Interviewer: The target is a type II toxin-antitoxin system YafQ family toxin from Campylobacterales: MLKLKIENSFKRDVKIAYKQGLKQDEIEPIIHKLLSQELLEPKYKDHKLQGDLKDFRECHIKPDLLLIYQVKQDSLHLVRIGSHSHLFK

The starting nanobody is: QWQLVESGGGLVQAGGSLRLSCTASGFTSPIFYMGWYRQTAGNEREWVALITSKGIPSYADSVKGRFTISRDNAKNTVYLQMNSLKPEDTAVYYCTAMSLLSDDGEDYYWGQGTPVTVSS

Co-folded model of the target and the binder:
Amino acid sequence: MLKLKIENSFKRDVKIAYKQGLKQDEIEPIIHKLLSQELLEPKYKDHKLQGDLKDFRECHIKPDLLLIYQVKQDSLHLVRIGSHSHLFK
Amino acid sequence: QWQLVESGGGLVQAGGSLRLSCTASGFTSPIFYMGWYRQTAGNEREWVALITSKGIPSYADSVKGRFTISRDNAKNTVYLQMNSLKPEDTAVYYCTAMSLLSDDGEDYYWGQGTPVTVSS
């Protein structure tokens, strides 16, 4: 099981997401599978990002709520969470 | 001030059982999940078990079928029932808690550890 690392950018993002109605049971199963290095179900659309973000992955916690994360060495880094427009303009 | 208070460690014969408990108090943010790691001298902490806020458990392969993690959300307490103990289970067992909304800059919180010794 990977070690969990929470980036400061994620801490800021997730406070907003919780205020906007994100529930713990919507995010916990996804983080748990990522920590266990299990494949996410297809509905989460987990994939590598391209370009300057090629070392990062994205999945859809909800259709309009994206998780940006990275696996380095033995750690899962939670990097960003938010809508596509918030994260990418 | 936050606290994680562990109990239930001790000396037990191989094949025996122990129940560890860990009570969380003083946290200003919701606890995301709780769990147990263990450590032997000269080694890194090894993950043992994890339980989500909804009670979904996960186990290391070495303890599956022998250990059961559970939680009582009303008491902010997590339990580790350790059955069919082996000498290889000898370690210091650490309770951990994690919150995504930590205000004090910490991601993981650790108890002081409770020693478990399994004699053959």

Designer: All the structures and binding effects here come from computation rather than measurement.

Interviewer: S53M+L100F in the binder: good idea or bad idea for binding?

Designer: Bad idea; predicted binding drops. In the starting design, our reference, S53 in CDR2 hydrogen-bonds to target E28 through both side chain and backbone, while L100 in CDR3 rests against target I6 and I27. Methionine lacks serine's hydroxyl and phenylalanine adds bulk, but the variant has no reliable placement on the target, and neither mutation can be blamed alone.

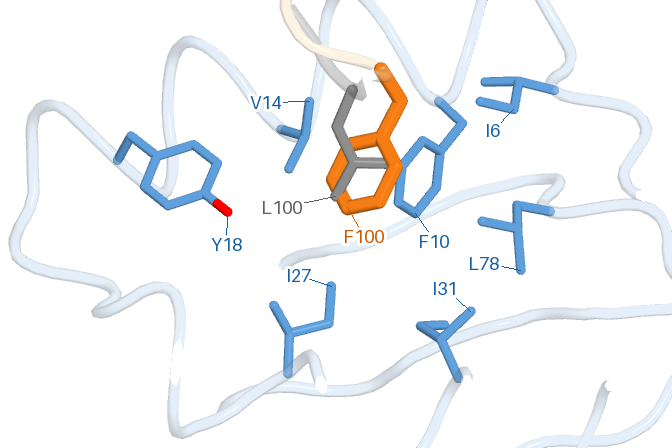
L100F near target I6, F10, I27 and I31, with the old side chain gray, the new one orange and target residues blue. Only one of the repeated predictions is pictured each time, with dashes for its possible hydrogen bonds; the text follows the consensus of the predictions, so the two can differ.

Interviewer: Is the I31S+S58L variant a stronger binder than the reference?

Designer: No, it is predicted to be far weaker. The binder's I31, in CDR1, only grazes target Q24, whereas S58 in CDR2 hydrogen-bonds to target H32. A leucine side chain cannot make that bond. This may contribute, though the variant's binding geometry is too uncertain to tell.

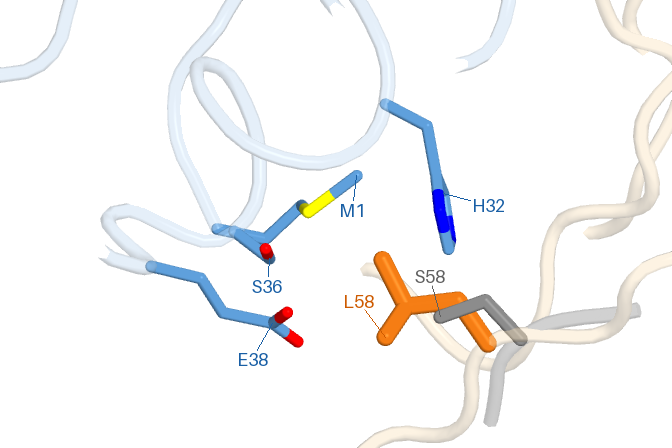
S58L beside target M1, H32, S36 and E38.

Interviewer: Does G105Y+Y108I make the binder less effective?

Designer: Yes, less effective in the prediction. Both positions are in CDR3. G105 brushes target K11, and Y108 lies against target L4 and hydrogen-bonds to its backbone. Isoleucine has no hydroxyl to offer, and replacing glycine may restrict the loop, but there is no dependable complex to check either idea against.

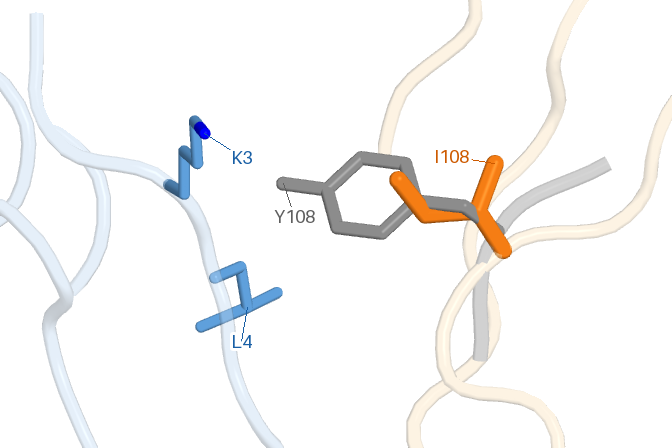
Y108I with target K3 and L4.

Interviewer: Pick the word for F32K+Y33I: stronger or weaker?

Designer: Weaker, by a large predicted margin. In the reference's CDR1, F32 sits against target E28 and I31, and Y33 against target L35, all along one helix. The variant finds no convincing binding mode. Removing both rings and adding a charge plausibly spoils the fit to this partly hydrophobic surface.

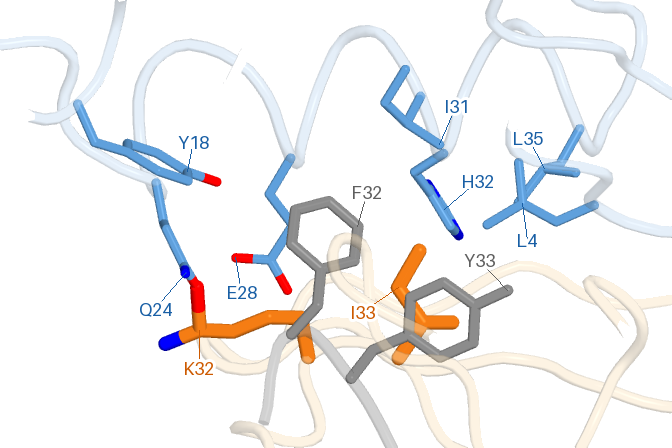
F32K+Y33I with target E28, I31, H32 and L35.

Interviewer: What does L101Y+Y108R do to complex formation?

Designer: It is predicted to leave it about unchanged, so the reference stays. L101 in CDR3 meets target V14, K15 and Y18, while tyrosine there meets K11 and K15. R108 gives up the hold on target L4 without finding a steady partner. Binder D107 also settles against target K11, and L100 leaves target I6. Gains may offset losses, but the contacts don't clearly explain why losing Y108 is tolerated.

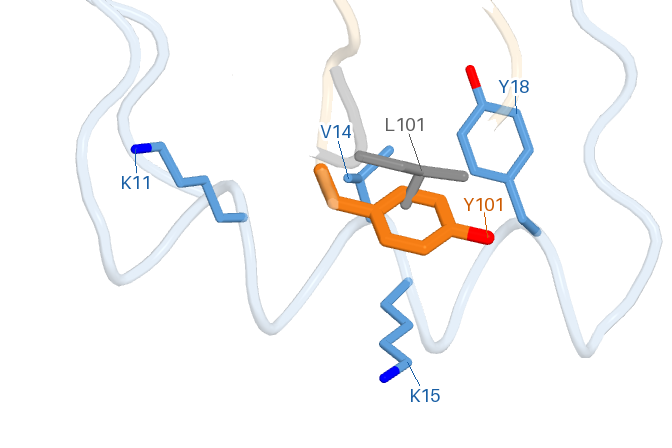
L101Y among target K11, V14, K15 and Y18.

Interviewer: What is the expected affinity change for L100R?

Designer: A large decrease, and here a single mutation is responsible. Leucine's partners, target I6 and I27, are hydrophobic. The variant cannot be placed reliably, but a likely reason for the drop is the cost of burying arginine's charge among nonpolar side chains.

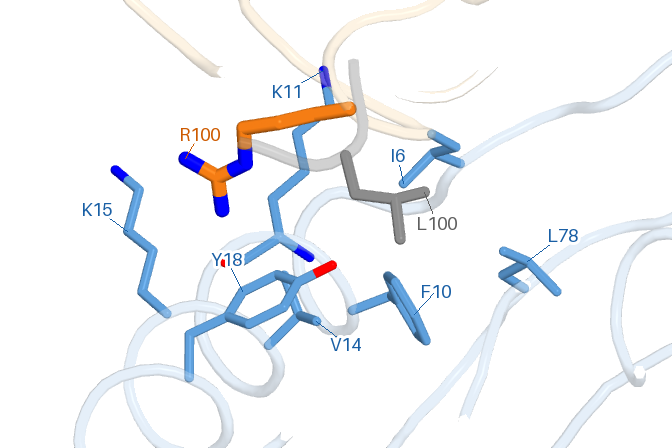
L100R laid onto the reference's pose, near target I6, F10, V14 and Y18.

Interviewer: And P30S+L100K, good idea or bad?

Designer: Bad idea; computed binding falls sharply, leaving no trustworthy arrangement of the complex. P30 in CDR1 has only a glancing contact with target Q24, though proline may help shape the loop. Lysine brings a charge to where leucine meets target I6 and I27. That echoes the arginine result, but P30S could share the blame.

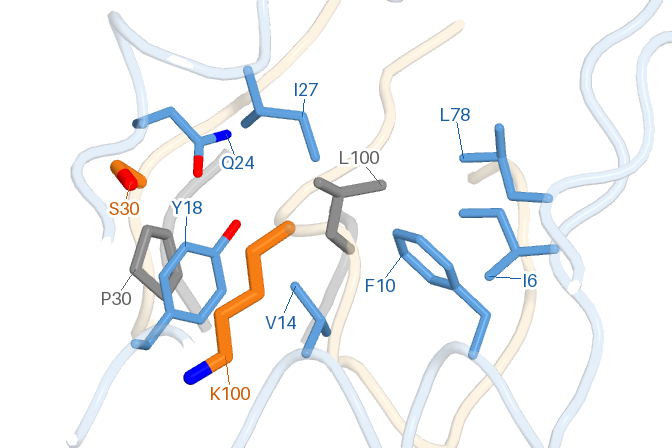
P30S+L100K with target I6, F10, Q24 and I27.

Interviewer: Does F32L+M98E bind more strongly than the reference?

Designer: No, much more weakly, according to the prediction. F32L removes the ring lying against target E28 and I31. M98E, in CDR3, puts an acid where methionine touches target L4, a nonpolar strand residue. Either could hurt, and the modelled complex is too uncertain to say more.

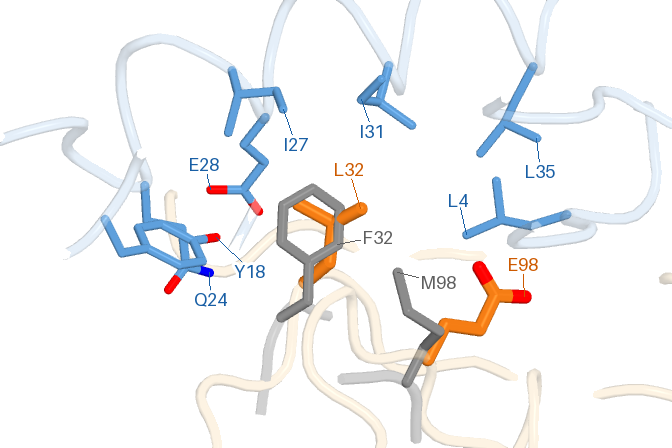
F32L+M98E near target L4, E28, I31 and L35.

Interviewer: Does S29Y+M98V render the binder less effective?

Designer: No, it is predicted to be more effective, and it becomes the reference. Neither serine nor tyrosine at CDR1 position 29 has a lasting target contact in this trial, and V98 only skims target L4, which methionine leans on. The contacts don't explain the gain. An effect on loop shape is possible from either mutation.

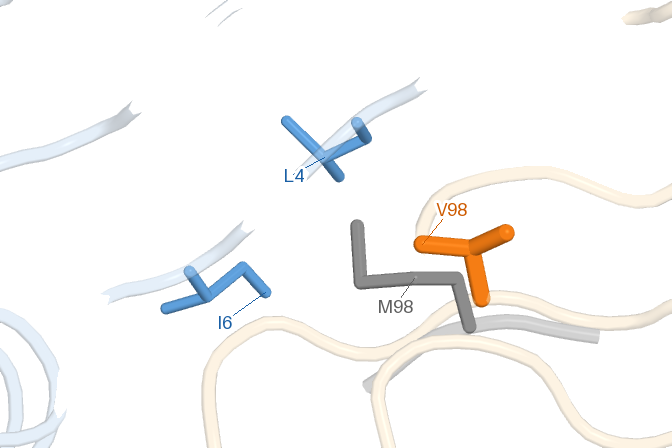
M98V beside target L4 and I6.

Interviewer: Stronger or weaker with D107M?

Designer: Weaker, as computed. Binder D107 forms a salt bridge with target K11, lies against target I6 and hydrogen-bonds to the I6 backbone. Methionine spreads along target L4, K5 and I6 but makes neither polar interaction, and binder Y108 loses its packing against L4. Extra nonpolar contact seems a poor trade for a well-placed carboxylate.

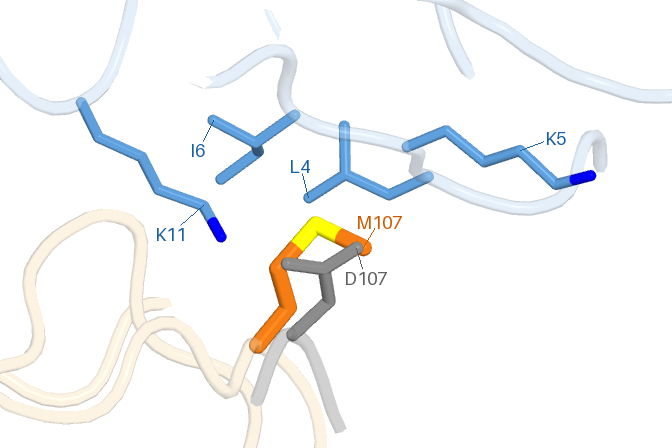
D107M with target L4, K5, I6 and K11.

Interviewer: Predict the effect of L101M+D104E on complex formation.

Designer: It is predicted to be favoured, and both CDR3 mutations carry forward. M101 keeps target K15 and Y18 but lets go of V14, while E104 just reaches target K11, where aspartate has no stable contact. Elsewhere, binder F32 gains target H32 and L35, and P30 gains target Q24. Binder I31 and S53 lose their backbone hydrogen bonds to target Q24 and E28, respectively. The benefit may come from this wider resettling, and neither mutation can claim it alone.

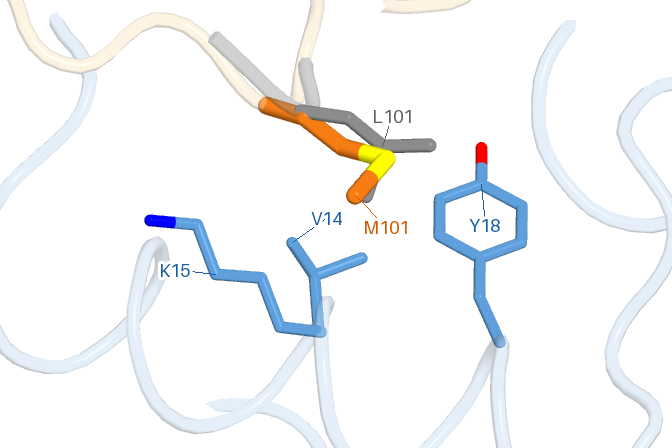
L101M against target V14, K15 and Y18.

Interviewer: What affinity change is expected from L100Y?

Designer: None to speak of, so leucine stays. In this reference L100 touches target I27. Tyrosine reaches target I6, F10, V14, Y18, E28 and I31, hydrogen-bonding to Y18 and E28, while binder P30 slips off target Q24. The site apparently has room for a neutral ring, but the cost of burying its hydroxyl may cancel the added contact.

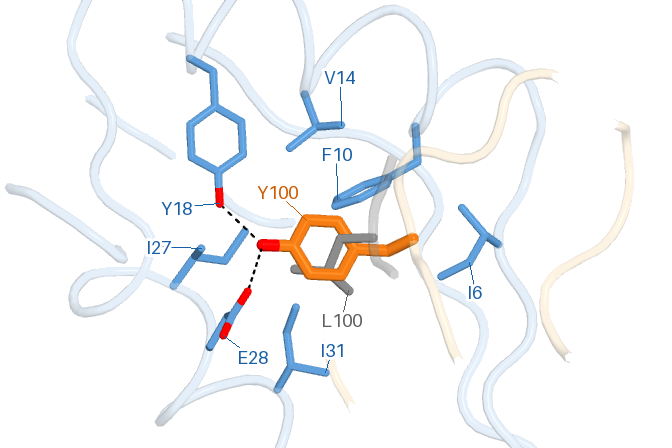
L100Y surrounded by target I6, F10, V14, Y18, E28 and I31.

Interviewer: Y108F: good idea or bad idea?

Designer: Bad idea; predicted binding drops steeply. Y108 lies along target K3 and L4 and hydrogen-bonds to the L4 backbone. Phenylalanine, lacking only the hydroxyl, hardly reaches L4. Farther away, binder I31 regains its bond to target Q24, M101 picks up target V14, and F32 loses target H32. The hydroxyl probably holds the ring against the strand. Still, L101Y+Y108R holds level without that bond, so its importance seems to depend on context.

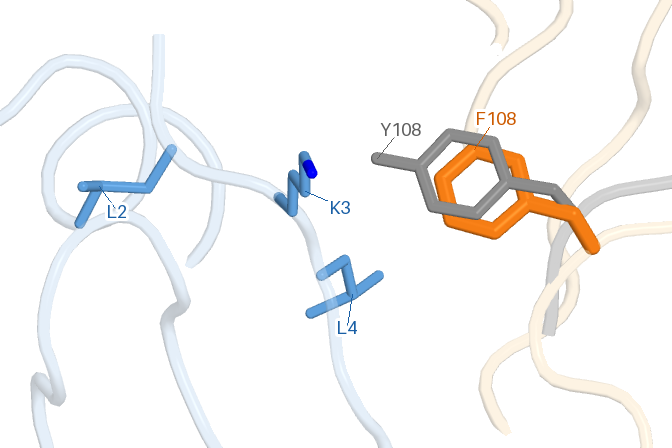
Y108F alongside target L2, K3 and L4.

Interviewer: Is P30K+S58L a stronger binder than the reference?

Designer: No, it is modelled as far weaker. K30 touches target Q24 as proline does, and L58 keeps serine's contact with target M1 while adding H32. Binder S53 and K54 gain contacts too, but CDR1 loosens: F32 loses target H32 and L35, and Y33 loses target M1. Leucine may crowd that region, or the loop may need its proline. This trial cannot separate the two.

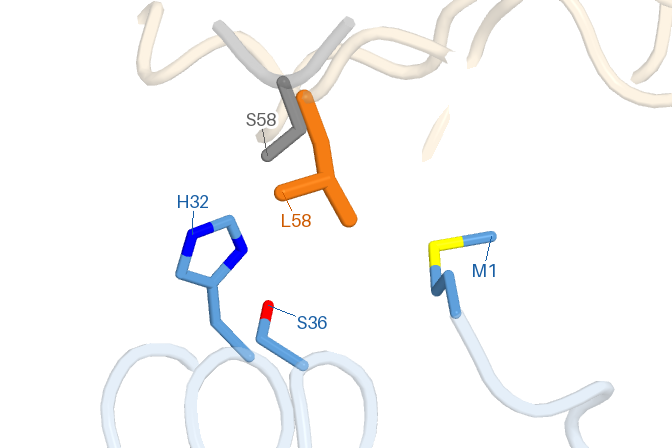
S58L near target M1, H32 and S36.

Interviewer: Does K54V leave the binder less effective?

Designer: No, more effective by prediction, and it joins the reference. K54 in CDR2 makes a salt bridge with target D25, whereas valine nestles against target Q24, D25 and P29. Binder T52 now meets target E28, S53 hydrogen-bonds to target Q24, and F32 reaches target L4, although some contacts with target M1, K3 and H32 go. A compact side chain seems to seat the loop more snugly on the helix, outweighing the salt bridge.

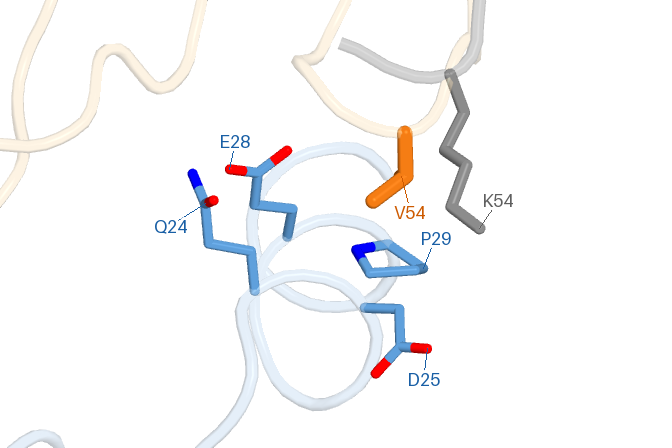
K54V with target Q24, D25, E28 and P29.

Interviewer: Which word fits Y33L+E104F, stronger or weaker?

Designer: Stronger, in the prediction, so this is the new reference. Y33 hydrogen-bonds to target H32 and rests on H32 and L35, while leucine merely brushes L35. F104 drops glutamate's faint contact with target K11, and binder D103 loses its salt bridge to target K15. The gains are elsewhere: V54 meets target E28, S58 hydrogen-bonds to target H32, and L100 reaches target F10. Perhaps the smaller residue at 33 frees H32 for S58, but neither mutation is tested alone.

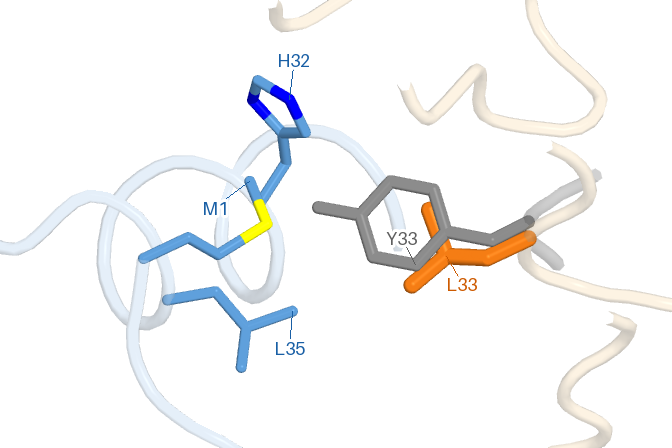
Y33L beside target M1, H32 and L35.

Interviewer: How should T52S+G105A affect complex formation?

Designer: It is predicted to be disfavoured. T52 in CDR2 fits against target E28 and H32, and serine, a methyl group smaller, scarcely meets them. Binder V54 also loses its packing and backbone hydrogen bond with E28. A105 comes just within reach of target K11, and new contacts form with target Q24 and H32, without making up the difference. The missing methyl is a plausible cause, though losing glycine's flexibility may matter too.

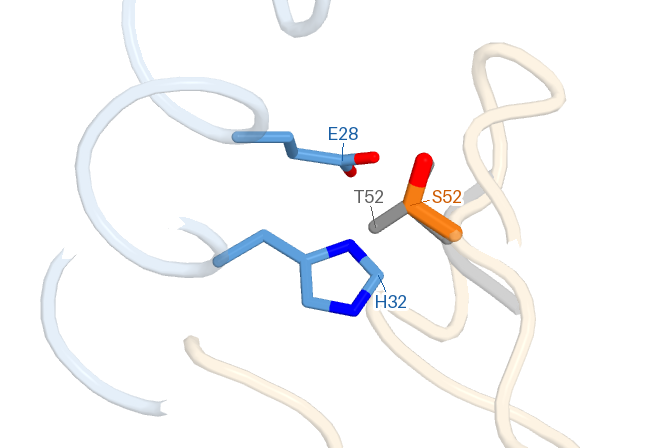
T52S with target E28 and H32.

Interviewer: What is the expected affinity change for P30Q+S102W?

Designer: A large decrease. Q30 makes a backbone hydrogen bond to target Q24, which proline only grazes, and W102 in CDR3 contacts target K11 as serine does. Those contacts don't account for the loss. Tryptophan's bulk or the missing proline could disturb a loop.

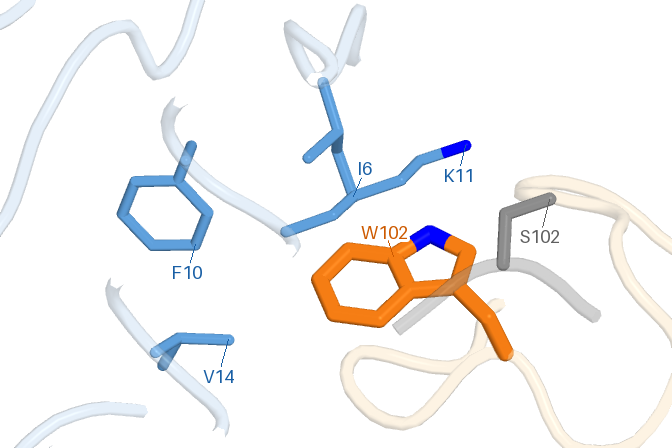
S102W near target I6, F10, K11 and V14.

Interviewer: Which design ranks best overall?

Designer: The one carrying S29Y+Y33L+K54V+M98V+L101M+D104F relative to the start. It is predicted to bind far better than the starting design, with a confidently modelled interface.

Its sequence is: QWQLVESGGGLVQAGGSLRLSCTASGFTYPIFLMGWYRQTAGNEREWVALITSVGIPSYADSVKGRFTISRDNAKNTVYLQMNSLKPEDTAVYYCTAVSLMSDFGEDYYWGQGTPVTVSS

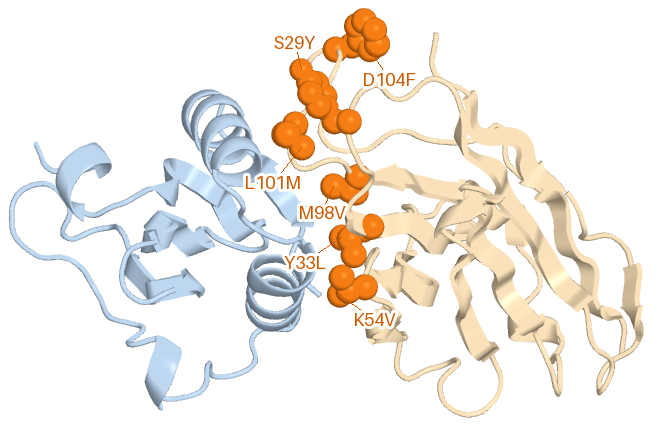
The whole final complex, with the target pale blue, the binder pale orange and side chains that differ from the start as orange spheres.

Interviewer: So what does this target want from a binder?

Designer: The predictions favour a close fit to its helices, with polar anchors on its strand. Along the target helix from Q24 to L35, that means aromatic F32, compact T52 and V54, and small hydrogen-bonding serines at binder positions 53 and 58. Binder position 100 suits an uncharged, largely hydrophobic residue near target F10 and I31, with leucine and tyrosine about equal. M101 lays a nonpolar chain across target V14, K15 and Y18, and framework W47 covers target M1. At the strand, the favoured residues are an aspartate at 107, linking target K11 and the I6 backbone, and a tyrosine at 108, bonded to the target's L4 backbone.

They argue against a positive charge at binder position 100, methionine at 107 and phenylalanine at 108. Replacing P30 or F32, or putting leucine at 58, also goes with large predicted losses, though always alongside another mutation. And they give no automatic reward for touching more of the target: a side chain's chemistry has to suit the surface it meets.